# Editing a nanobody against a Rhizobiaceae peptidase-domain protein

The surface covered by the binder combined several strands, a short acidic helix and neighbouring loops. It belonged to a Peptidase S24/S26A/S26B/S26C domain-containing protein from Rhizobiaceae, and the binder was a 123-residue nanobody.

Target sequence: MCSIIETIPPENFLSPRFRVHPVMGDAMEPTFRGGRDYALLAPVTSYRGEGIYLVNIGAGVDLFRVCSAFDGKGGLRLSQENPRCETLSVSLEHFDDVVIAIVIADIRPRDERFLRQS

Starting binder: EVQLLESGGGLVQPGGSLRLSCAASGFTISEYIMSWVRQAPGKGPEWVSGIGRKKGSTYYADSVKGRFTISRDNSKNTLYLQMNSLRAEDTAVYYCARIDVVGSDILNYIDYRGQGTLVTVSS

A model of the two together, with the target as the first chain:
Amino acid sequence: MCSIIETIPPENFLSPRFRVHPVMGDAMEPTFRGGRDYALLAPVTSYRGEGIYLVNIGAGVDLFRVCSAFDGKGGLRLSQENPRCETLSVSLEHFDDVVIAIVIADIRPRDERFLRQS
Amino acid sequence: EVQLLESGGGLVQPGGSLRLSCAASGFTISEYIMSWVRQAPGKGPEWVSGIGRKKGSTYYADSVKGRFTISRDNSKNTLYLQMNSLRAEDTAVYYCARIDVVGSDILNYIDYRGQGTLVTVSS
């Protein structure tokens, strides 16, 4: 028996809860091309599993890949995709204190002409 | 209705201290990331300090670390900035800001800020 894969209703991608975040610089290369790619953000106030998150940890907000630190204490490792960039370890409680959003989709514009009159 | 009302600014000599206050209404301050941002005359905004949600983890710009202390009193729904060892370069309008992904400032995600309070550090 072939299973039926239900698509996400297209209108759900346009929810006013979501934000398109321009990815700048090279910290998330190659996953996001700096200055060309965007991330679709959904708001969260807690760790929701491994993923890429928007976090406020100092001089503004930035994107981090977040996974378990494997420290036996539930701590998290925050890293950026570019291996030259910083890595941080934080407790789960600390992460929940400063997380803003999770990346739910990559947006890689194909034809920017249609976006430039925003 | 969300409101943020800063107070406590004024004229102070170098080396002096001030305590800024930000009274919040329309939301519970400990449910949001809060920050202080300042803007010196003729310059763009500069992030100063931030405080996390319930745990209240604190962060500081390098330029103020060791001199400024962010804090809050959740029972009064009020954010504070204790500024010590003030310098002329600290002269600015100081704004209290609420951070949310839905904020209009896509680089800083500030969804609400107050009117600001002026701090002048001069001999």

Every structure and outcome here reflects a computational prediction rather than a laboratory measurement. Each round edited the incumbent, the best design so far. Numbering is sequential along each chain, and residues belong to the binder unless marked as the target's. CDR1, CDR2 and CDR3 are the nanobody's binding loops.

Round 1. In p.Ser57Ile + p.Leu107Asp, the old CDR2 serine had hydrogen-bonded to target His94 and Asp97, while the CDR3 leucine had grazed target Val61. The predicted interaction was stronger, and this design became the incumbent. Ile57 lay against both helix residues and kept its backbone bond, whereas Asp107 made no lasting contact. Better packing may have helped, though neither edit was tested alone.

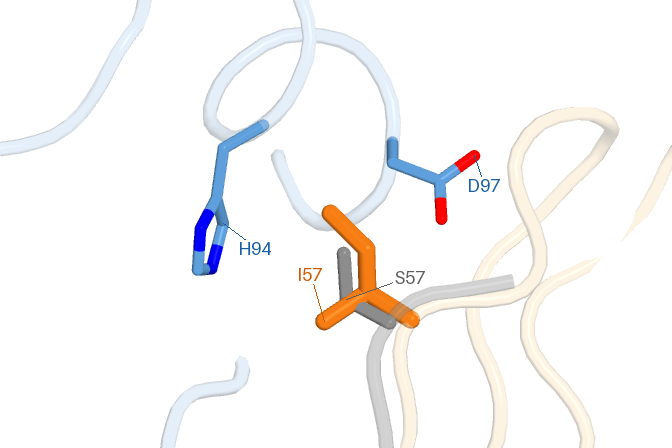
The p.Ser57Ile edit beside target His94 and Asp97, with the old side chain gray, the new one orange and target residues blue. These views use one predicted model apiece and draw its polar contacts as dashes; the text goes by what most predictions agree on, which may be fewer bonds.

Round 2. Before p.Lys54Val + p.Gly56Leu + p.Tyr59Gly + p.Ser104Tyr, the first two positions had bonded through their backbones to target Asp97. Tyr59 had touched target Ile57, Gly58, His94 and Val98, and Ser104 had brushed target Arg19. Predicted binding fell sharply. The backbone bonds survived, but Gly59 scarcely reached target Gly58, and Lys55 lost a salt bridge to target Glu93. Removing the ring between loop and helix was a plausible cause.

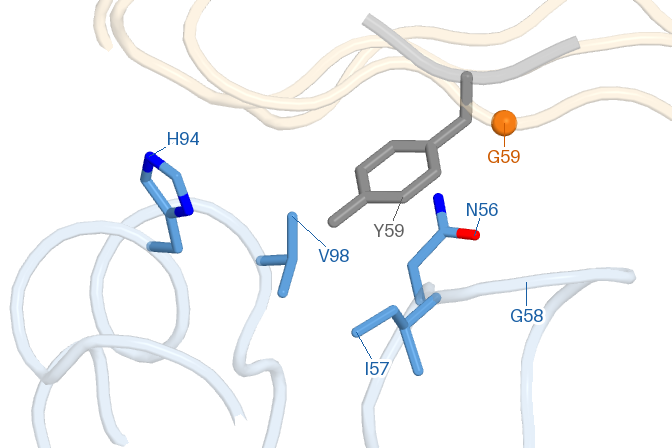
The p.Tyr59Gly edit among target Asn56, Ile57, Gly58, His94 and Val98.

Round 3. The pair p.Ile29Leu + p.Tyr109Phe replaced a CDR1 residue without steady contacts and a CDR3 tyrosine resting on target Arg19, His21, Leu54 and Val61. The binder was predicted to rank alongside the incumbent, which stayed. Phe109 kept that packing without the hydrogen bond to target His21, suggesting that the hydroxyl was dispensable.

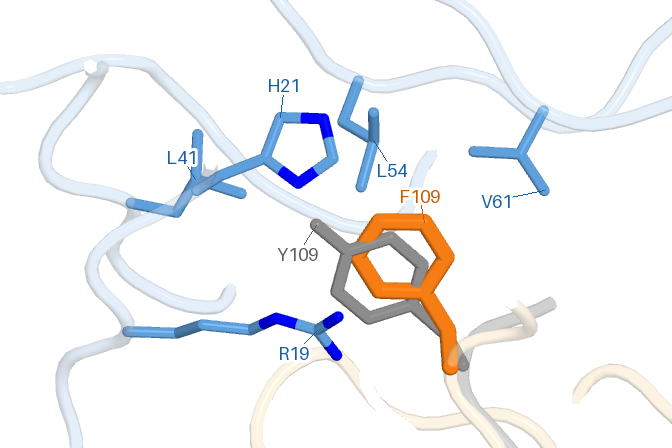
The p.Tyr109Phe edit with target Arg19, His21, Leu54 and Val61.

Round 4. In p.Arg53Met + p.Tyr109His, the CDR2 arginine had touched target Thr45 and hydrogen-bonded to the backbone of target Asp96 and Val99; the tyrosine had covered the patch just described. The modelled interaction was weaker. Met53 kept its main-chain bonds to target Asp97 but could not replace arginine's side-chain bonds. His109 still bonded to target His21 but packed less widely. Either loss could have mattered.

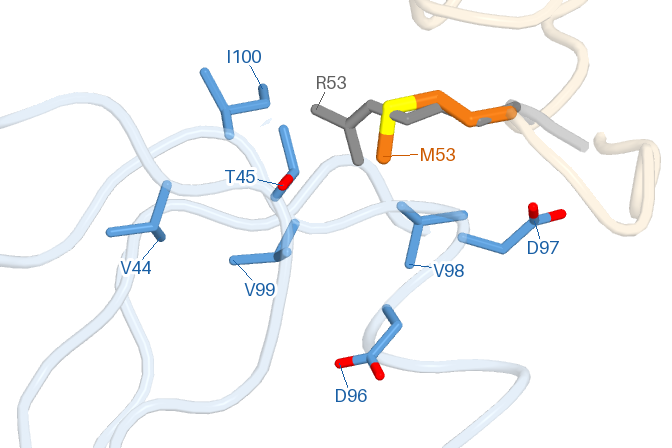
The p.Arg53Met edit near target Thr45, Asp96, Asp97 and Val99.

Round 5. The set p.Gly52Arg + p.Arg53His + p.Asp105Ala + p.Ile106Asp altered the same arginine and a glycine skimming target Asp97 and Val98. Asp105 had grazed target Arg19, and Ile106 had leaned on target Arg19 and Pro22. Computed binding dropped steeply. The binder could not be placed reliably, so no contacts were available to explain why.

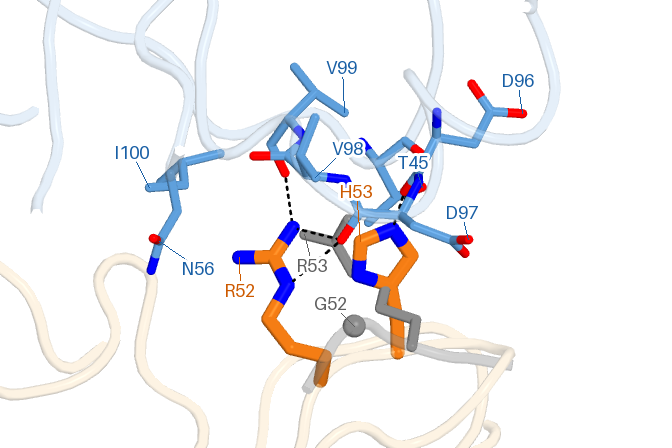
The p.Gly52Arg + p.Arg53His edits with target Thr45, Asp96, Asp97, Val98 and Val99.

Round 6. The edit p.Lys54Ser replaced a CDR2 lysine whose backbone had bonded to target Asp97. Its expected rank was level with the incumbent's, and it was not adopted. Serine made the same bond, which apparently did not need the long, charged side chain.

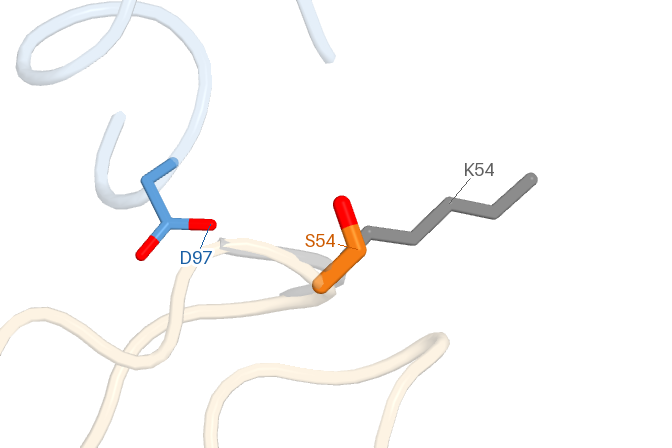
The p.Lys54Ser edit beside target Asp97.

Round 7. The set p.Gly56Glu + p.Tyr59Arg + p.Asp100Asn + p.Tyr109Phe changed the glycine bonded to target Asp97, both interface tyrosines and a CDR3 aspartate grazing target Ile100. The predicted interaction matched the incumbent's, so nothing was kept. Glu56 and Phe109 preserved the backbone bond and packing respectively, while Arg59 touched only target Ile57. New contacts, including a Ser104 bond to target Arg19, may have compensated.

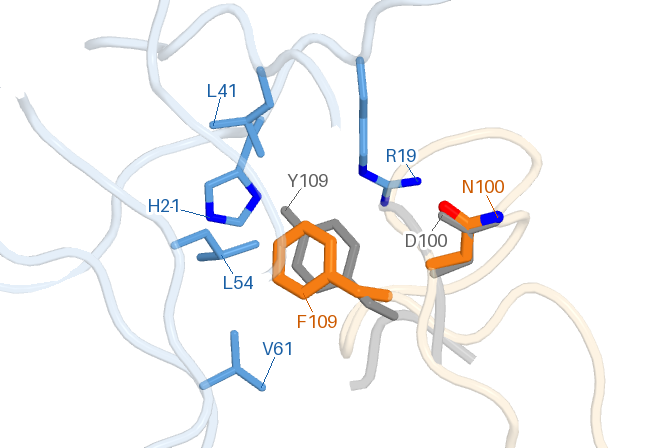
The p.Asp100Asn + p.Tyr109Phe edits with target Arg19, His21, Leu41, Leu54 and Val61.

Round 8. Before p.Ile57Asn + p.Gly103Gln + p.Asp105Glu + p.Ile106Lys, the binder's Ile57 had rested on the target helix. The other three had met target Arg19, Gly103 through a backbone hydrogen bond. Predicted binding decreased. Asn57 bonded to target Asp97 but gave up the packing, and none of the edited CDR3 residues held a steady contact. Both loops probably loosened their grip.

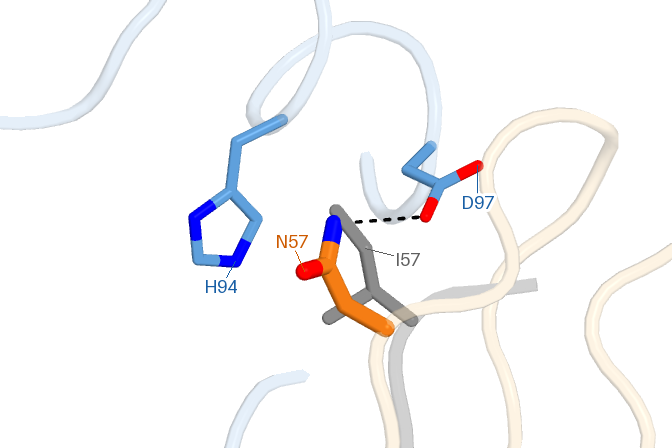
The p.Ile57Asn edit next to target His94 and Asp97.

Round 9. In p.Lys55Arg + p.Ile106Asp, the CDR2 lysine had contacted target Glu93 and Asp97, and the isoleucine target Arg19 and Pro22. The design's predicted rank was about the same, leaving the incumbent in place. Arg55 kept the packing without the salt bridge, and Asp106 only brushed target Arg19. Neither that bridge nor the isoleucine seemed essential.

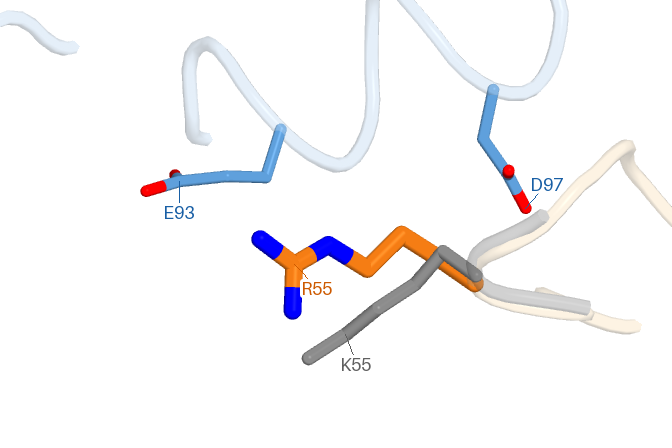
The p.Lys55Arg edit beside target Glu93 and Asp97.

Round 10. The pair p.Ile33Met + p.Lys55Tyr changed that lysine again, along with a CDR1 isoleucine seated on target Val98. The computed interaction was weaker than the incumbent's. Met33 reached further, to target Asn56, Asp97 and Ile100, but Tyr59 and Val101 lost some packing, and Tyr55 formed no salt bridge. The longer methionine may have gained contacts at its neighbours' expense.

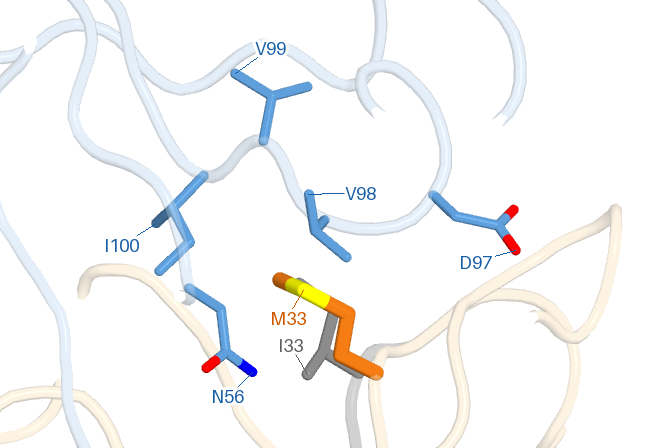
The p.Ile33Met edit among target Asn56, Asp97, Val98 and Ile100.

Round 11. The edit p.Val102Phe enlarged a CDR3 residue that had touched target Arg17. Predicted binding was essentially unchanged, and the incumbent stood. The ring also reached target Phe18, Arg19 and Pro43, while Tyr59 slipped off target Gly58. Wider contact alone was apparently not enough.

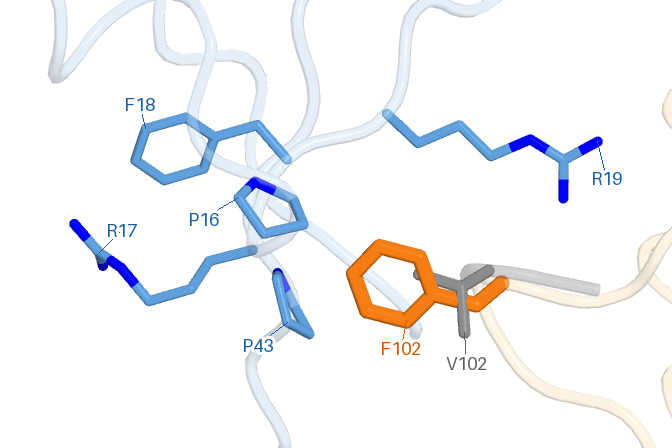
The p.Val102Phe edit with target Arg17, Phe18, Arg19 and Pro43.

Round 12. The set p.Ile29Leu + p.Lys54Ser + p.Val102Phe + p.Tyr109Phe combined rounds 3, 6 and 11. Ile29 had lacked a steady partner; the others had met target Asp97, Arg17 and the Leu54 patch, respectively. The binder was predicted to rank above the incumbent, and all four edits were carried forward. Both phenylalanines lay against target Arg19, while Asp105 gained a salt bridge to it and a hydrogen bond to target His21. Small effects, unnoticeable separately, may have added up.

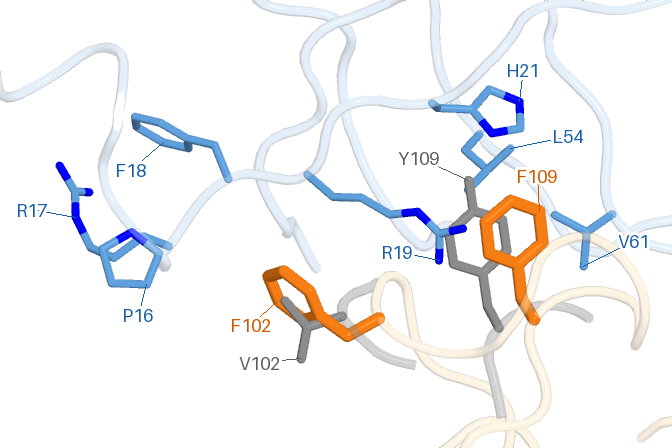
The p.Val102Phe + p.Tyr109Phe edits with target Arg17, Phe18, Arg19, His21, Leu54 and Val61.

Round 13. The edit p.Phe102Glu replaced the ring lying along target Arg17, Phe18 and Arg19. The modelled interaction weakened. Glu102 merely grazed target Pro16 and Arg19, the Asp105 salt bridge disappeared, and Ile33 and Val101 left target Ile100. Despite the nearby arginines, this position seemed to prefer nonpolar packing to a complementary charge.

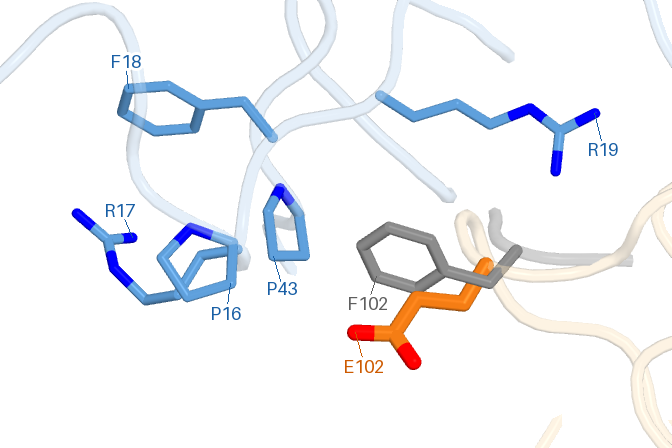
The p.Phe102Glu edit near target Pro16, Arg17, Phe18 and Arg19.

Round 14. The edit p.Lys55Gly removed a side chain resting on target Glu93 and Asp97. Predicted binding increased, making this the new incumbent. Gly55 hardly touched the target, and a few contacts elsewhere lapsed. However, Ser54 gained a hydrogen bond to target Asp97, framework Trp47 bonded to target Gly58, and the binder's Ile57 reached target Val98. Glycine's backbone freedom may have let CDR2 settle more favorably.

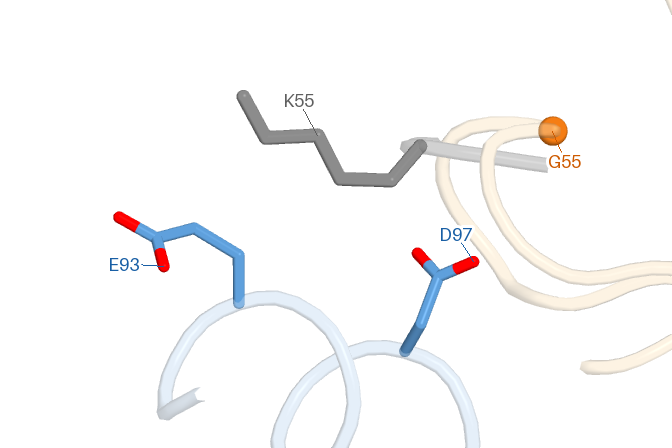
The p.Lys55Gly edit beside target Glu93 and Asp97.

Round 15. Before p.Ile33Pro + p.Tyr59Phe + p.Phe102Asp + p.Phe109Trp, Ile33 and Tyr59 had both contacted target Asn56 and Val98, and both phenylalanines had touched target Arg19. The expected rank fell far below the incumbent's. Pro33 made only glancing contact, Phe59 lost the bond to target Asn56, and Trp109 left target Arg19. Asp102 formed a salt bridge to that arginine as Asp105 lost its own. Reduced packing probably contributed, but no single edit could be blamed.

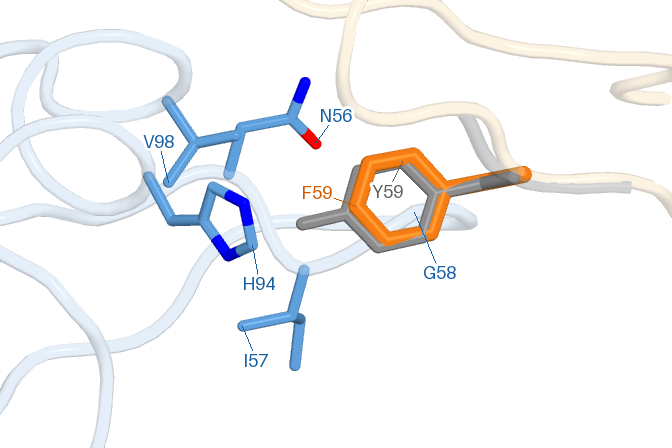
The p.Tyr59Phe edit among target Asn56, Ile57, Gly58 and Val98.

Round 16. The edit p.Asp105His replaced the aspartate paired with target Arg19. Computed binding showed no clear change, and aspartate stayed. His105 rested on target Pro22, perhaps offsetting the loss of the salt bridge and of Phe109's contact with target Arg19.

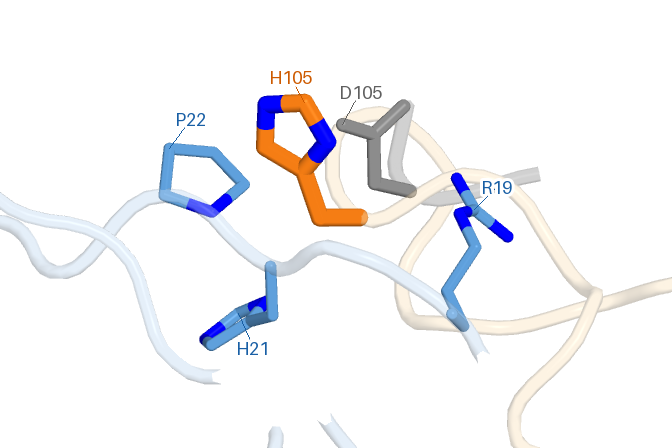
The p.Asp105His edit with target Arg19, His21 and Pro22.

The best design overall came from round 14 and carried p.Ile29Leu + p.Lys54Ser + p.Lys55Gly + p.Ser57Ile + p.Val102Phe + p.Leu107Asp + p.Tyr109Phe. It was predicted to bind far better than the start, with a confidently modelled interface.

Final binder: EVQLLESGGGLVQPGGSLRLSCAASGFTLSEYIMSWVRQAPGKGPEWVSGIGRSGGITYYADSVKGRFTISRDNSKNTLYLQMNSLRAEDTAVYYCARIDVFGSDIDNFIDYRGQGTLVTVSS

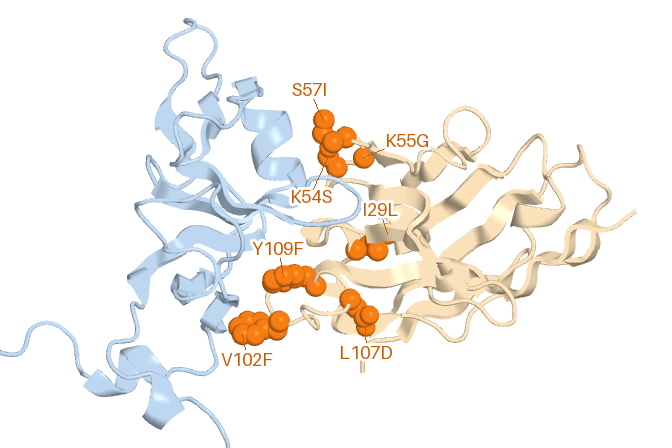
The final complex, with the target pale blue, the binder pale orange and side chains that differ from the start as orange spheres.

At the target helix, the predictions favored a CDR2 backbone hydrogen-bonded to target Asp97, with Arg53 donating bonds to the target's main chain. Small residues at binder positions 54 and 55 and a nonpolar isoleucine at 57 suited this arrangement. Ile33 and Tyr59 covered target Val98, while Trp47 met the adjoining target loop.

Along the strands, the predictions favored surrounding target Arg19 with nonpolar side chains, namely Val101, Phe102 and Phe109, supported by a backbone bond from Gly103. Binder position 105 accepted aspartate or histidine. The clearest thing to avoid was an acidic residue at binder position 102. With less certainty, because those edits came in groups, the predictions also disfavored replacing Arg53 or Ile33, or cutting Tyr59 down to glycine.